Scientist: This site on S-adenosylmethionine decarboxylase proenzyme from Kyanoviridae mixes greasy leucines and isoleucines with charged side chains. How does a binder cover the first while accommodating the second?

The target is: MGKHYLLDLYGCEFEVLDNLEFLLQLLVDSALLCGATILNKCYHKFEPQGVTIILLLAESHISIHTVPEKGEAYVDVYTCSIVDPEISCLKIIDEIKPSRHNLRLFDR

The starting 80-residue minibinder is: DLDEEYFRAARMVLRAHRDNPERAGEAFEAIAEVAEYFPDDPRVRELARRAGEESDDRRKAEILKELLFRVALRYQERRQ

A model of the two together, with the target as the first chain:
């Protein structure tokens, strides 16, 4: 059985959501904190703005898609092992500093 | 059980840092128990000492975040 967290972030700073280097390091750190092992990284910085990152984990994945012009970001954290994906979400919220967020959990 | 202790401590530290610095003392107690699994790591010892001596909740929470990251590295190594 896996756990799938859907994290929606609102009221984020444009510069934070458009910063690939920061977001990539944040997702790497978040995976470490939740106990996951990173197998591969795929990412893209869009023009004129926007970042997409997908981390392939031994236990599943973490991804983020940003819409800097709206101050919005959308995060998926899925795992089917002993790792704790809520920790990744907490780390991401702490560092991106949205004005509000929505967090949904689905057991799979 | 180290896994359960680690994840509980990680949640407490992150929540104290983000939302509730007044709970930094409780977060410290939780992460300090996990830190005991890595007694030979001088960085873990130093951060735990600094966190224990710090009386300001916000400054303590900042030190705990550094401690959590160091402990997470050691925890990951042990699992492998």
């Amino acid at each position: 059985m896996g756990k799938h967290y859907l994290l929606d972030l609102y009221g984020c700073e444009f510069e934070v959501l458009d910063n690939l280097e920061f977001l990539l390091q944040l997702l790497v750190d978040s995976a470490l904190l939740c106990g996951a092992t990173i197998l591969n990284k795929c990412y893209h910085k869009f023009e004129p703005q926007g970042v997409t990152i997908i981390l392939l984990l031994a236990e599943s994945h973490i991804s983020i898609h940003t819409v800097p012009e709206k101050g919005e970001a959308y995060v998926d954290v899925y795992t089917c092992s002993i790792v704790d994906p809520e920790i990744s979400c907490l780390k991401i919220i702490d560092e991106i500093k949205p004005s509000r967020h929505n967090l949904r959990l689905f057991d799979r | 059980d180290l896994d359960e202790e680690y994840f509980r401590a990680a949640r407490m530290v992150l929540r104290a840092h983000r939302d509730n610095p007044e709970r930094a003392g409780e977060a410290f107690e939780a992460i300090a128990e996990v830190a005991e699994y890595f007694p030979d790591d001088p960085r873990v010892r130093e951060l735990a000492r600094r966190a224990g001596e710090e009386s300001d909740d916000r400054r303590k929470a900042e030190i705990l975040k550094e401690l959590l990251f160091r402990v997470a590295l050691r925890y990951q190594e042990r699992r492998q």

Colleague: It presents its first and fourth helices to the site. All structures and outcomes here are computed, not measured. Each design is compared with the working design, the best so far.

Scientist: Take leucine in place of the binder's Arg11 and glutamine in place of Arg15. These arginines pair with target Asp84 and Glu86 respectively, and both touch Leu90. Gain or loss?

Colleague: A large predicted loss, with no reliable docking. Removing both salt bridges may be responsible, but neither change is isolated.

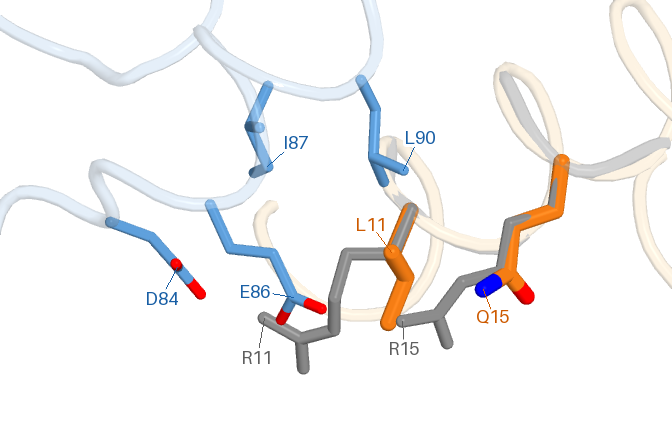
Leucine 11 and glutamine 15, overlaid on the earlier pose near target Asp84, Glu86 and Leu90, with old side chains gray, new ones orange and target residues blue. These views use one predicted model apiece and draw its polar contacts as dashes; only those that persist from model to model count as bonds in the text.

Scientist: With aspartate in place of Glu26, which has no steady target partner, which way does binding move?

Colleague: Neither way, in the prediction. Aspartate keeps the charge and also stays off the interface. The working design stands.

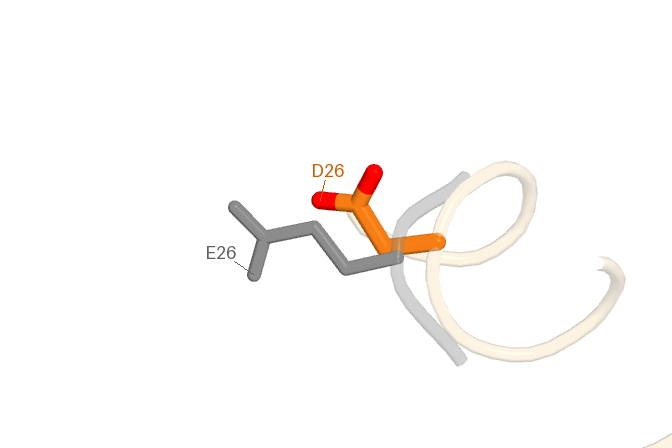
Aspartate in place of Glu26, with no target residue close enough to draw.

Scientist: Suppose glycine goes in place of Ala10, against target Ile87, and leucine in place of Ala72, against Leu32 and Leu33. What happens?

Colleague: Binding would probably weaken sharply, and the model finds no convincing pose. Glycine may loosen the helix, leucine may crowd the target, or both.

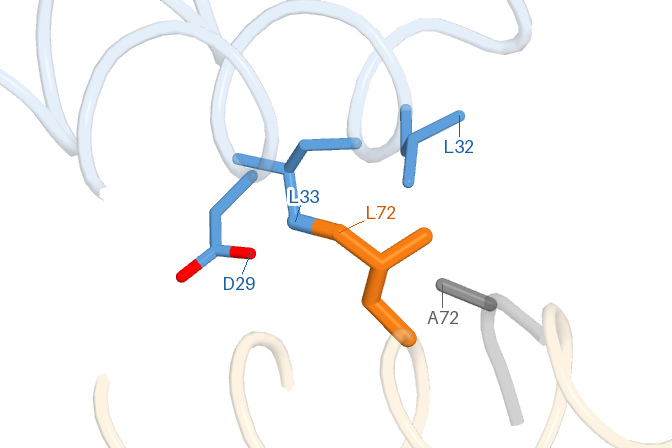
Leucine in place of Ala72, near target Asp29, Leu32 and Leu33.

Scientist: Lys65 pairs with target Asp94 and Glu95, close to the positive Lys91. Does arginine in its place leave binding unchanged?

Colleague: No, predicted binding goes down. Those charge interactions persist, but binder Leu14 loses target Lys91 and binder Arg18 loses Ile93. Perhaps the bulkier group shifts the fit.

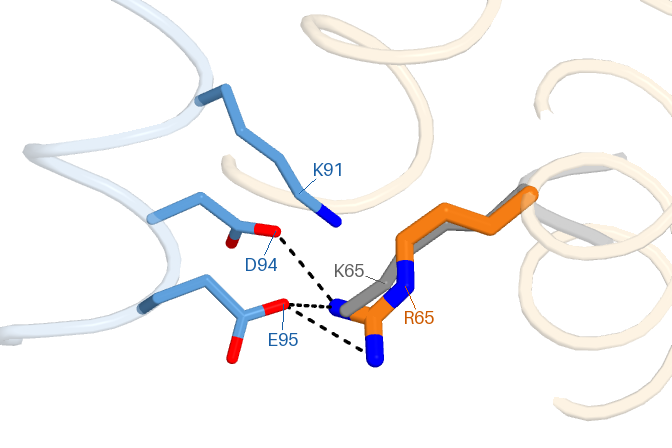
Arginine in place of Lys65, near target Lys91, Asp94 and Glu95.

Scientist: How does glutamate in place of Leu14, which rests on target Leu33, Leu90 and Lys91, alter recognition?

Colleague: Modelled recognition worsens, and placement becomes uncertain. Burying a carboxylate among leucines probably costs too much.

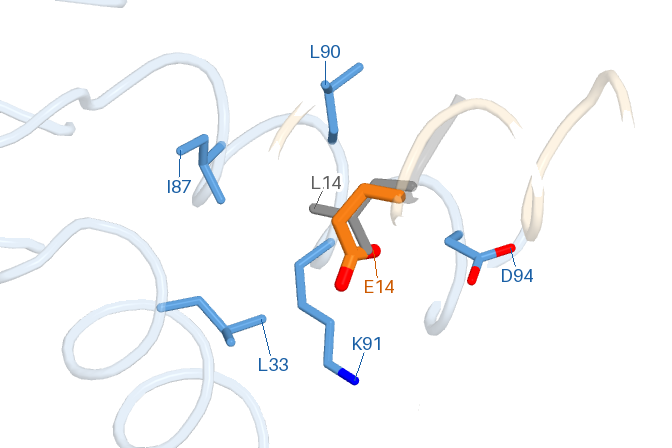
Glutamate in place of Leu14, near target Leu33, Leu90 and Lys91.

Scientist: His17 hydrogen-bonds to target Asp94, and Leu73 touches Leu32. True or false: phenylalanine in place of His17 with methionine in place of Leu73 costs binding.

Colleague: True, as predicted, and no dependable pose emerges. Phenylalanine cannot make that hydrogen bond, though methionine may contribute too.

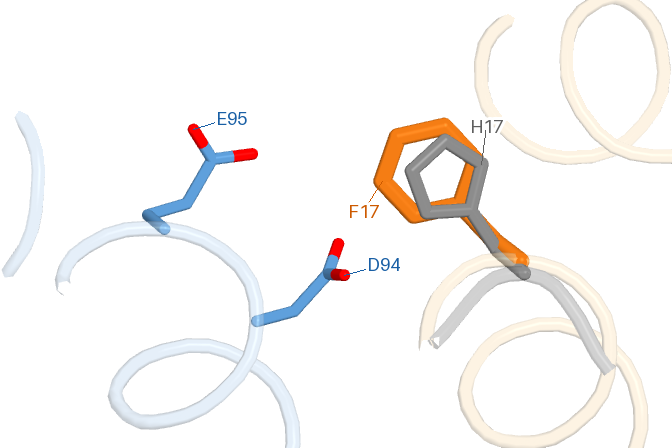
Phenylalanine in place of His17, overlaid on the earlier pose near target Asp94 and Glu95.

Scientist: Arg79 hydrogen-bonds to the target's Gly35 backbone and touches Ile82. Is methionine in its place a gain or a loss?

Colleague: A predicted loss. Methionine holds no lasting contact, probably because it lacks a donor to tether it to that loop.

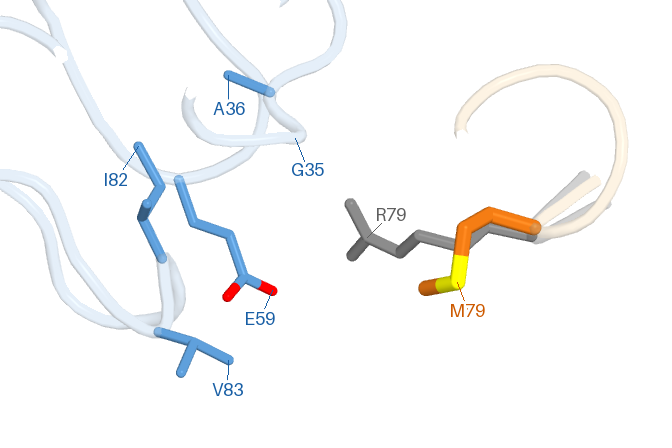
Methionine in place of Arg79, near target Gly35, Ala36 and Ile82.

Scientist: Consider asparagine in place of Phe7, leucine in place of Arg15 and glutamine in place of Leu73. Phe7 covers target Cys34, Val83, Asp84 and Ile87; Arg15 meets Glu86 and Leu90; Leu73 touches Leu32. Which direction?

Colleague: Upward in predicted binding, so this becomes the working design. Asn7 touches target Val83 and hydrogen-bonds to the Asp84 backbone, Leu15 keeps Leu90, and Gln73 keeps Leu32. Binder Asp3, Tyr6 and Leu14 gain packing, while Arg11 loses its salt bridge and Arg79 leaves target Ile82. The first helix may settle better, but no single change can take credit.

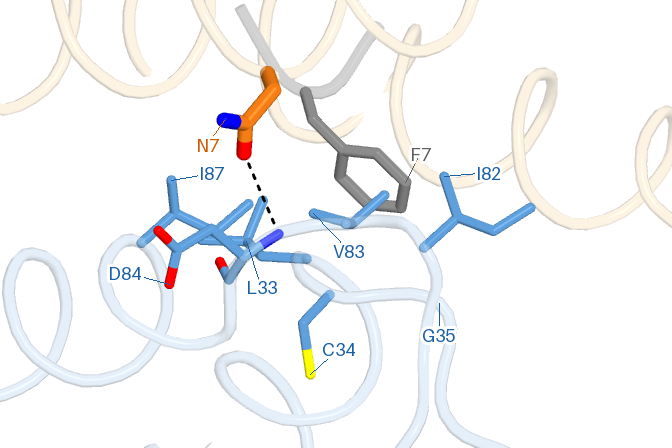
Asparagine in place of Phe7, near target Cys34, Val83, Asp84 and Ile87.

Scientist: Suppose leucine goes in place of Phe69, which lies on target Asp29 and Leu32?

Colleague: Binding would likely improve, and the change carries forward. Leu69 touches target Asp29 and Leu33, and binder Arg11 regains its bridge to Asp84. A smaller hydrophobe may nest better here.

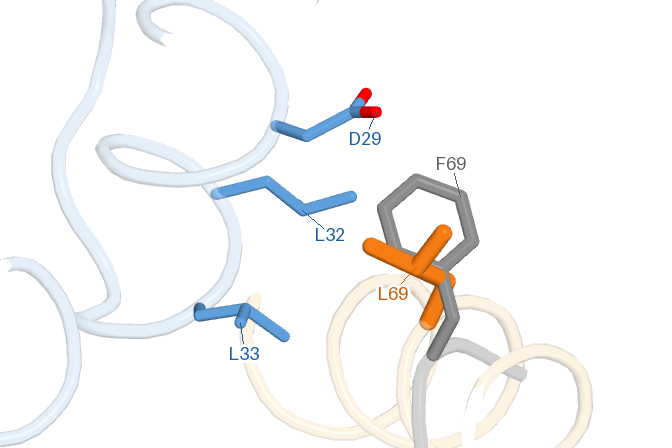
Leucine in place of Phe69, near target Asp29, Leu32 and Leu33.

Scientist: Does alanine in place of His17, which packs against and hydrogen-bonds to target Asp94, leave binding unchanged?

Colleague: No, computed binding falls. Alanine loses contact, and binder Arg11's bridge goes too. Histidine's reach and polarity probably help anchor this helix.

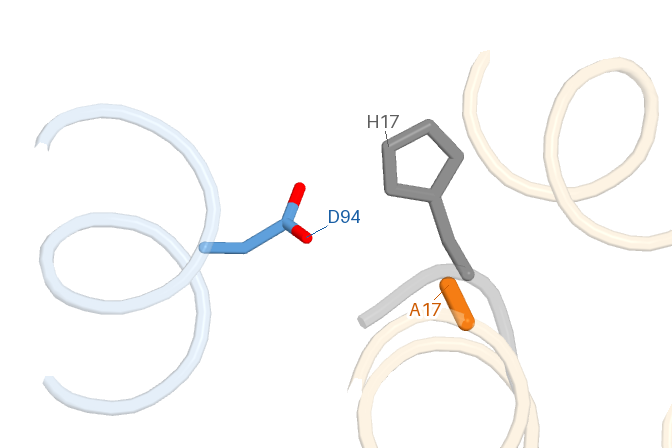
Alanine in place of His17, near target Asp94.

Scientist: How is recognition altered by tyrosine in place of His17, target Asp94's partner, with leucine in place of Ala72, which now touches only Leu33?

Colleague: It worsens greatly in the prediction, leaving no trustworthy pose. Either larger side chain could fit poorly.

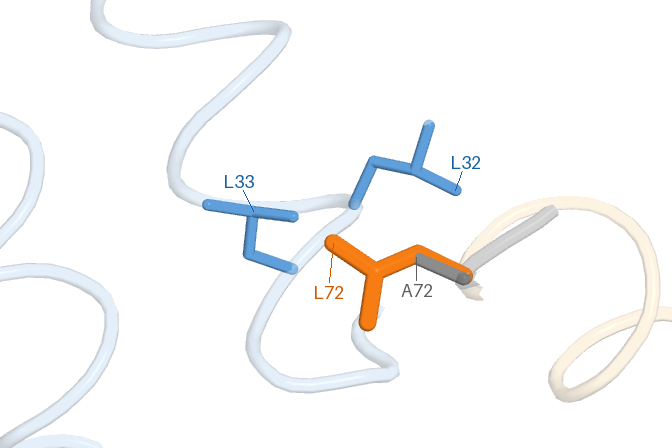
Leucine in place of Ala72, overlaid on the earlier pose near target Leu32 and Leu33.

Scientist: Leu68 touches target Leu33, and Leu69 touches Asp29 and Leu33. True or false: methionine in place of Leu68 with lysine in place of Leu69 costs binding.

Colleague: True, the predicted loss is large. Met68 keeps target Leu33, but Lys69 finds no stable partner, even in Asp29. Binder Arg11 loses its bridge, and Gln76 a hydrogen bond to target Thr37. Lost hydrophobic cover at 69 is plausible, though not isolated.

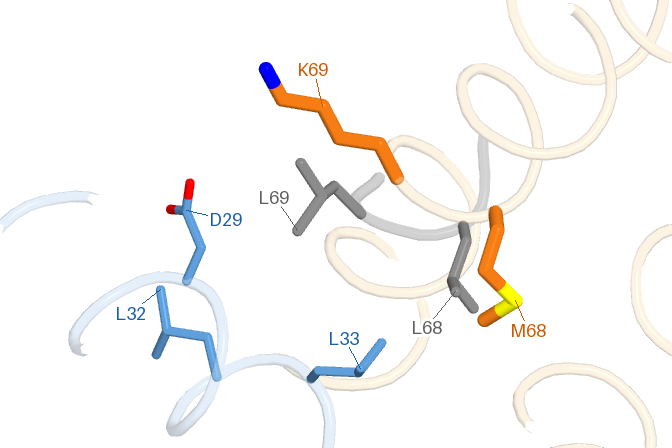
Methionine 68 and lysine 69, near target Asp29, Leu32 and Leu33.

Scientist: What about methionine in place of Asp3, which touches target Ile82, and phenylalanine in place of Asp19, which has no regular partner? Gain or loss?

Colleague: A predicted gain, and both join the working design. Met3 lies on target Ile82, Phe19 reaches Ile93, and binder Arg18 adds Lys97 and the Pro98 backbone. Binder Tyr6 and Asn7 lose target Val83, and Asn7 its hydrogen bond. Isoleucines presumably prefer these greasy neighbours to carboxylates, though the two effects are inseparable.

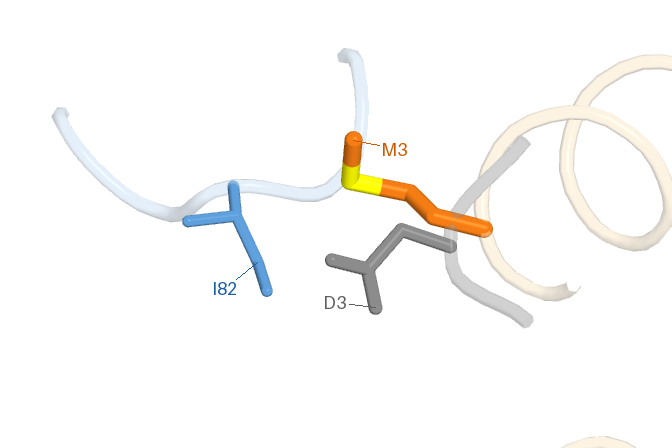
Methionine in place of Asp3, near target Ile82.

Scientist: Which direction for phenylalanine in place of Ala72, against target Leu33?

Colleague: Steeply downward, the prediction says, with no credible docking. Together with both leucine designs, this suggests room for only a small side chain.

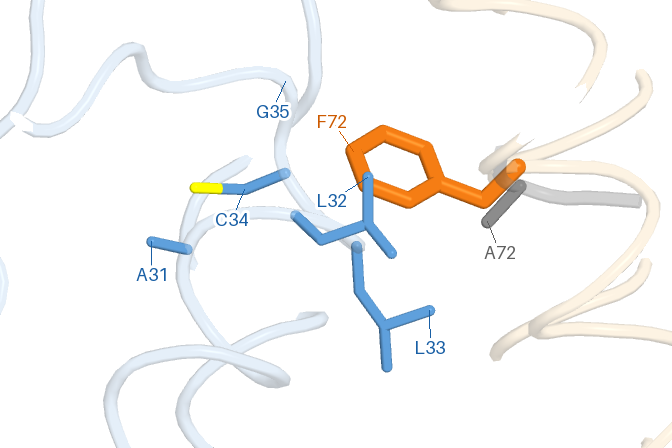
Phenylalanine in place of Ala72, overlaid on the earlier pose near target Leu32, Leu33 and Cys34.

Scientist: Suppose phenylalanine goes in place of Tyr6, which hydrogen-bonds to the target's Leu33 backbone?

Colleague: Binding would probably weaken greatly. The ring only grazes target Leu33 and Ile87. Just a hydroxyl is missing, so its hydrogen bond likely holds the ring in position.

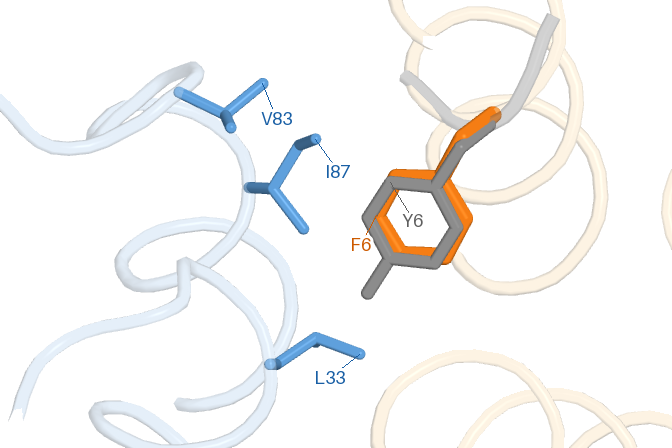
Phenylalanine in place of Tyr6, near target Leu33, Val83 and Ile87.

Scientist: Met3 touches target Ile82, and Ala10 touches Ile87. Do phenylalanine in place of Met3 and valine in place of Ala10 leave binding unchanged?

Colleague: No, predicted binding drops far, and the pose is unresolved. Branched valine may crowd target Ile87, or the rigid ring may suit Ile82 poorly.

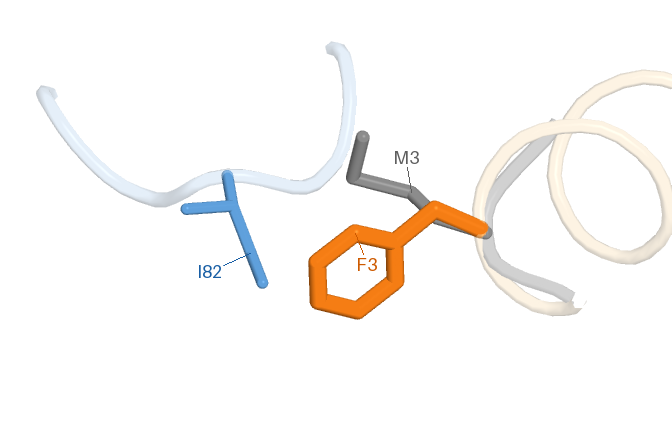
Phenylalanine in place of Met3, overlaid on the earlier pose near target Ile82.

Scientist: How does serine in place of Asn7, now resting on target Ile87, alter recognition?

Colleague: Modelled recognition improves, and serine stays. It merely brushes target Val83 and Ile87, but binder Tyr6 regains Val83, and Gln76 trades contact with Gly35 for a hydrogen bond to the Ala36 backbone. Serine's own contacts don't explain the gain; it may make room for its neighbours.

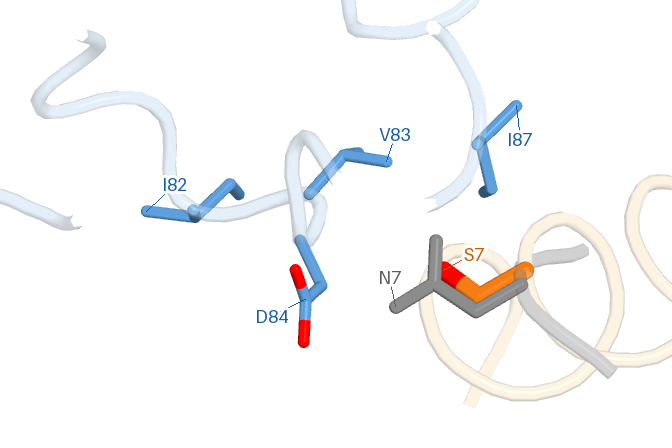
Serine in place of Asn7, near target Val83, Asp84 and Ile87.

Scientist: Which design is best overall?

Colleague: That one, carrying Met3, Ser7, Leu15, Phe19, Leu69 and Gln73. It is predicted to bind far better than the start, in a confidently modelled pose.

Its sequence is: DLMEEYSRAARMVLLAHRFNPERAGEAFEAIAEVAEYFPDDPRVRELARRAGEESDDRRKAEILKELLLRVAQRYQERRQ

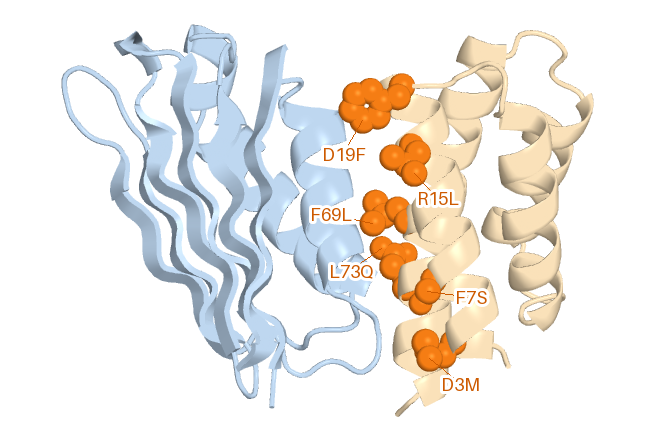
The final complex, target pale blue and binder pale orange, with side chains that differ from the start as orange spheres.

Scientist: So what does this target want?

Colleague: The predictions favor hydrophobic cover: binder Leu14 and Leu15 on target Leu90, Leu68 and Leu69 on Leu33 and Leu32, and possibly Met3 and Phe19 on Ile82 and Ile93. They favor small residues at binder positions 7 and 72, and probably alanine at 10.

Polar anchors complete the modelled fit: binder Tyr6 and Arg79 to the target backbone at Leu33 and Gly35, His17 to Asp94, and Lys65 to Glu95. Binder Arg11 finishes paired with target Glu86, and Arg18 reaches the Pro98 backbone. The predictions argue against bulk at 72, arginine at 65, charge at 14 and probably 69, and removing the hydrogen-bonding groups at 6, 17 or 79.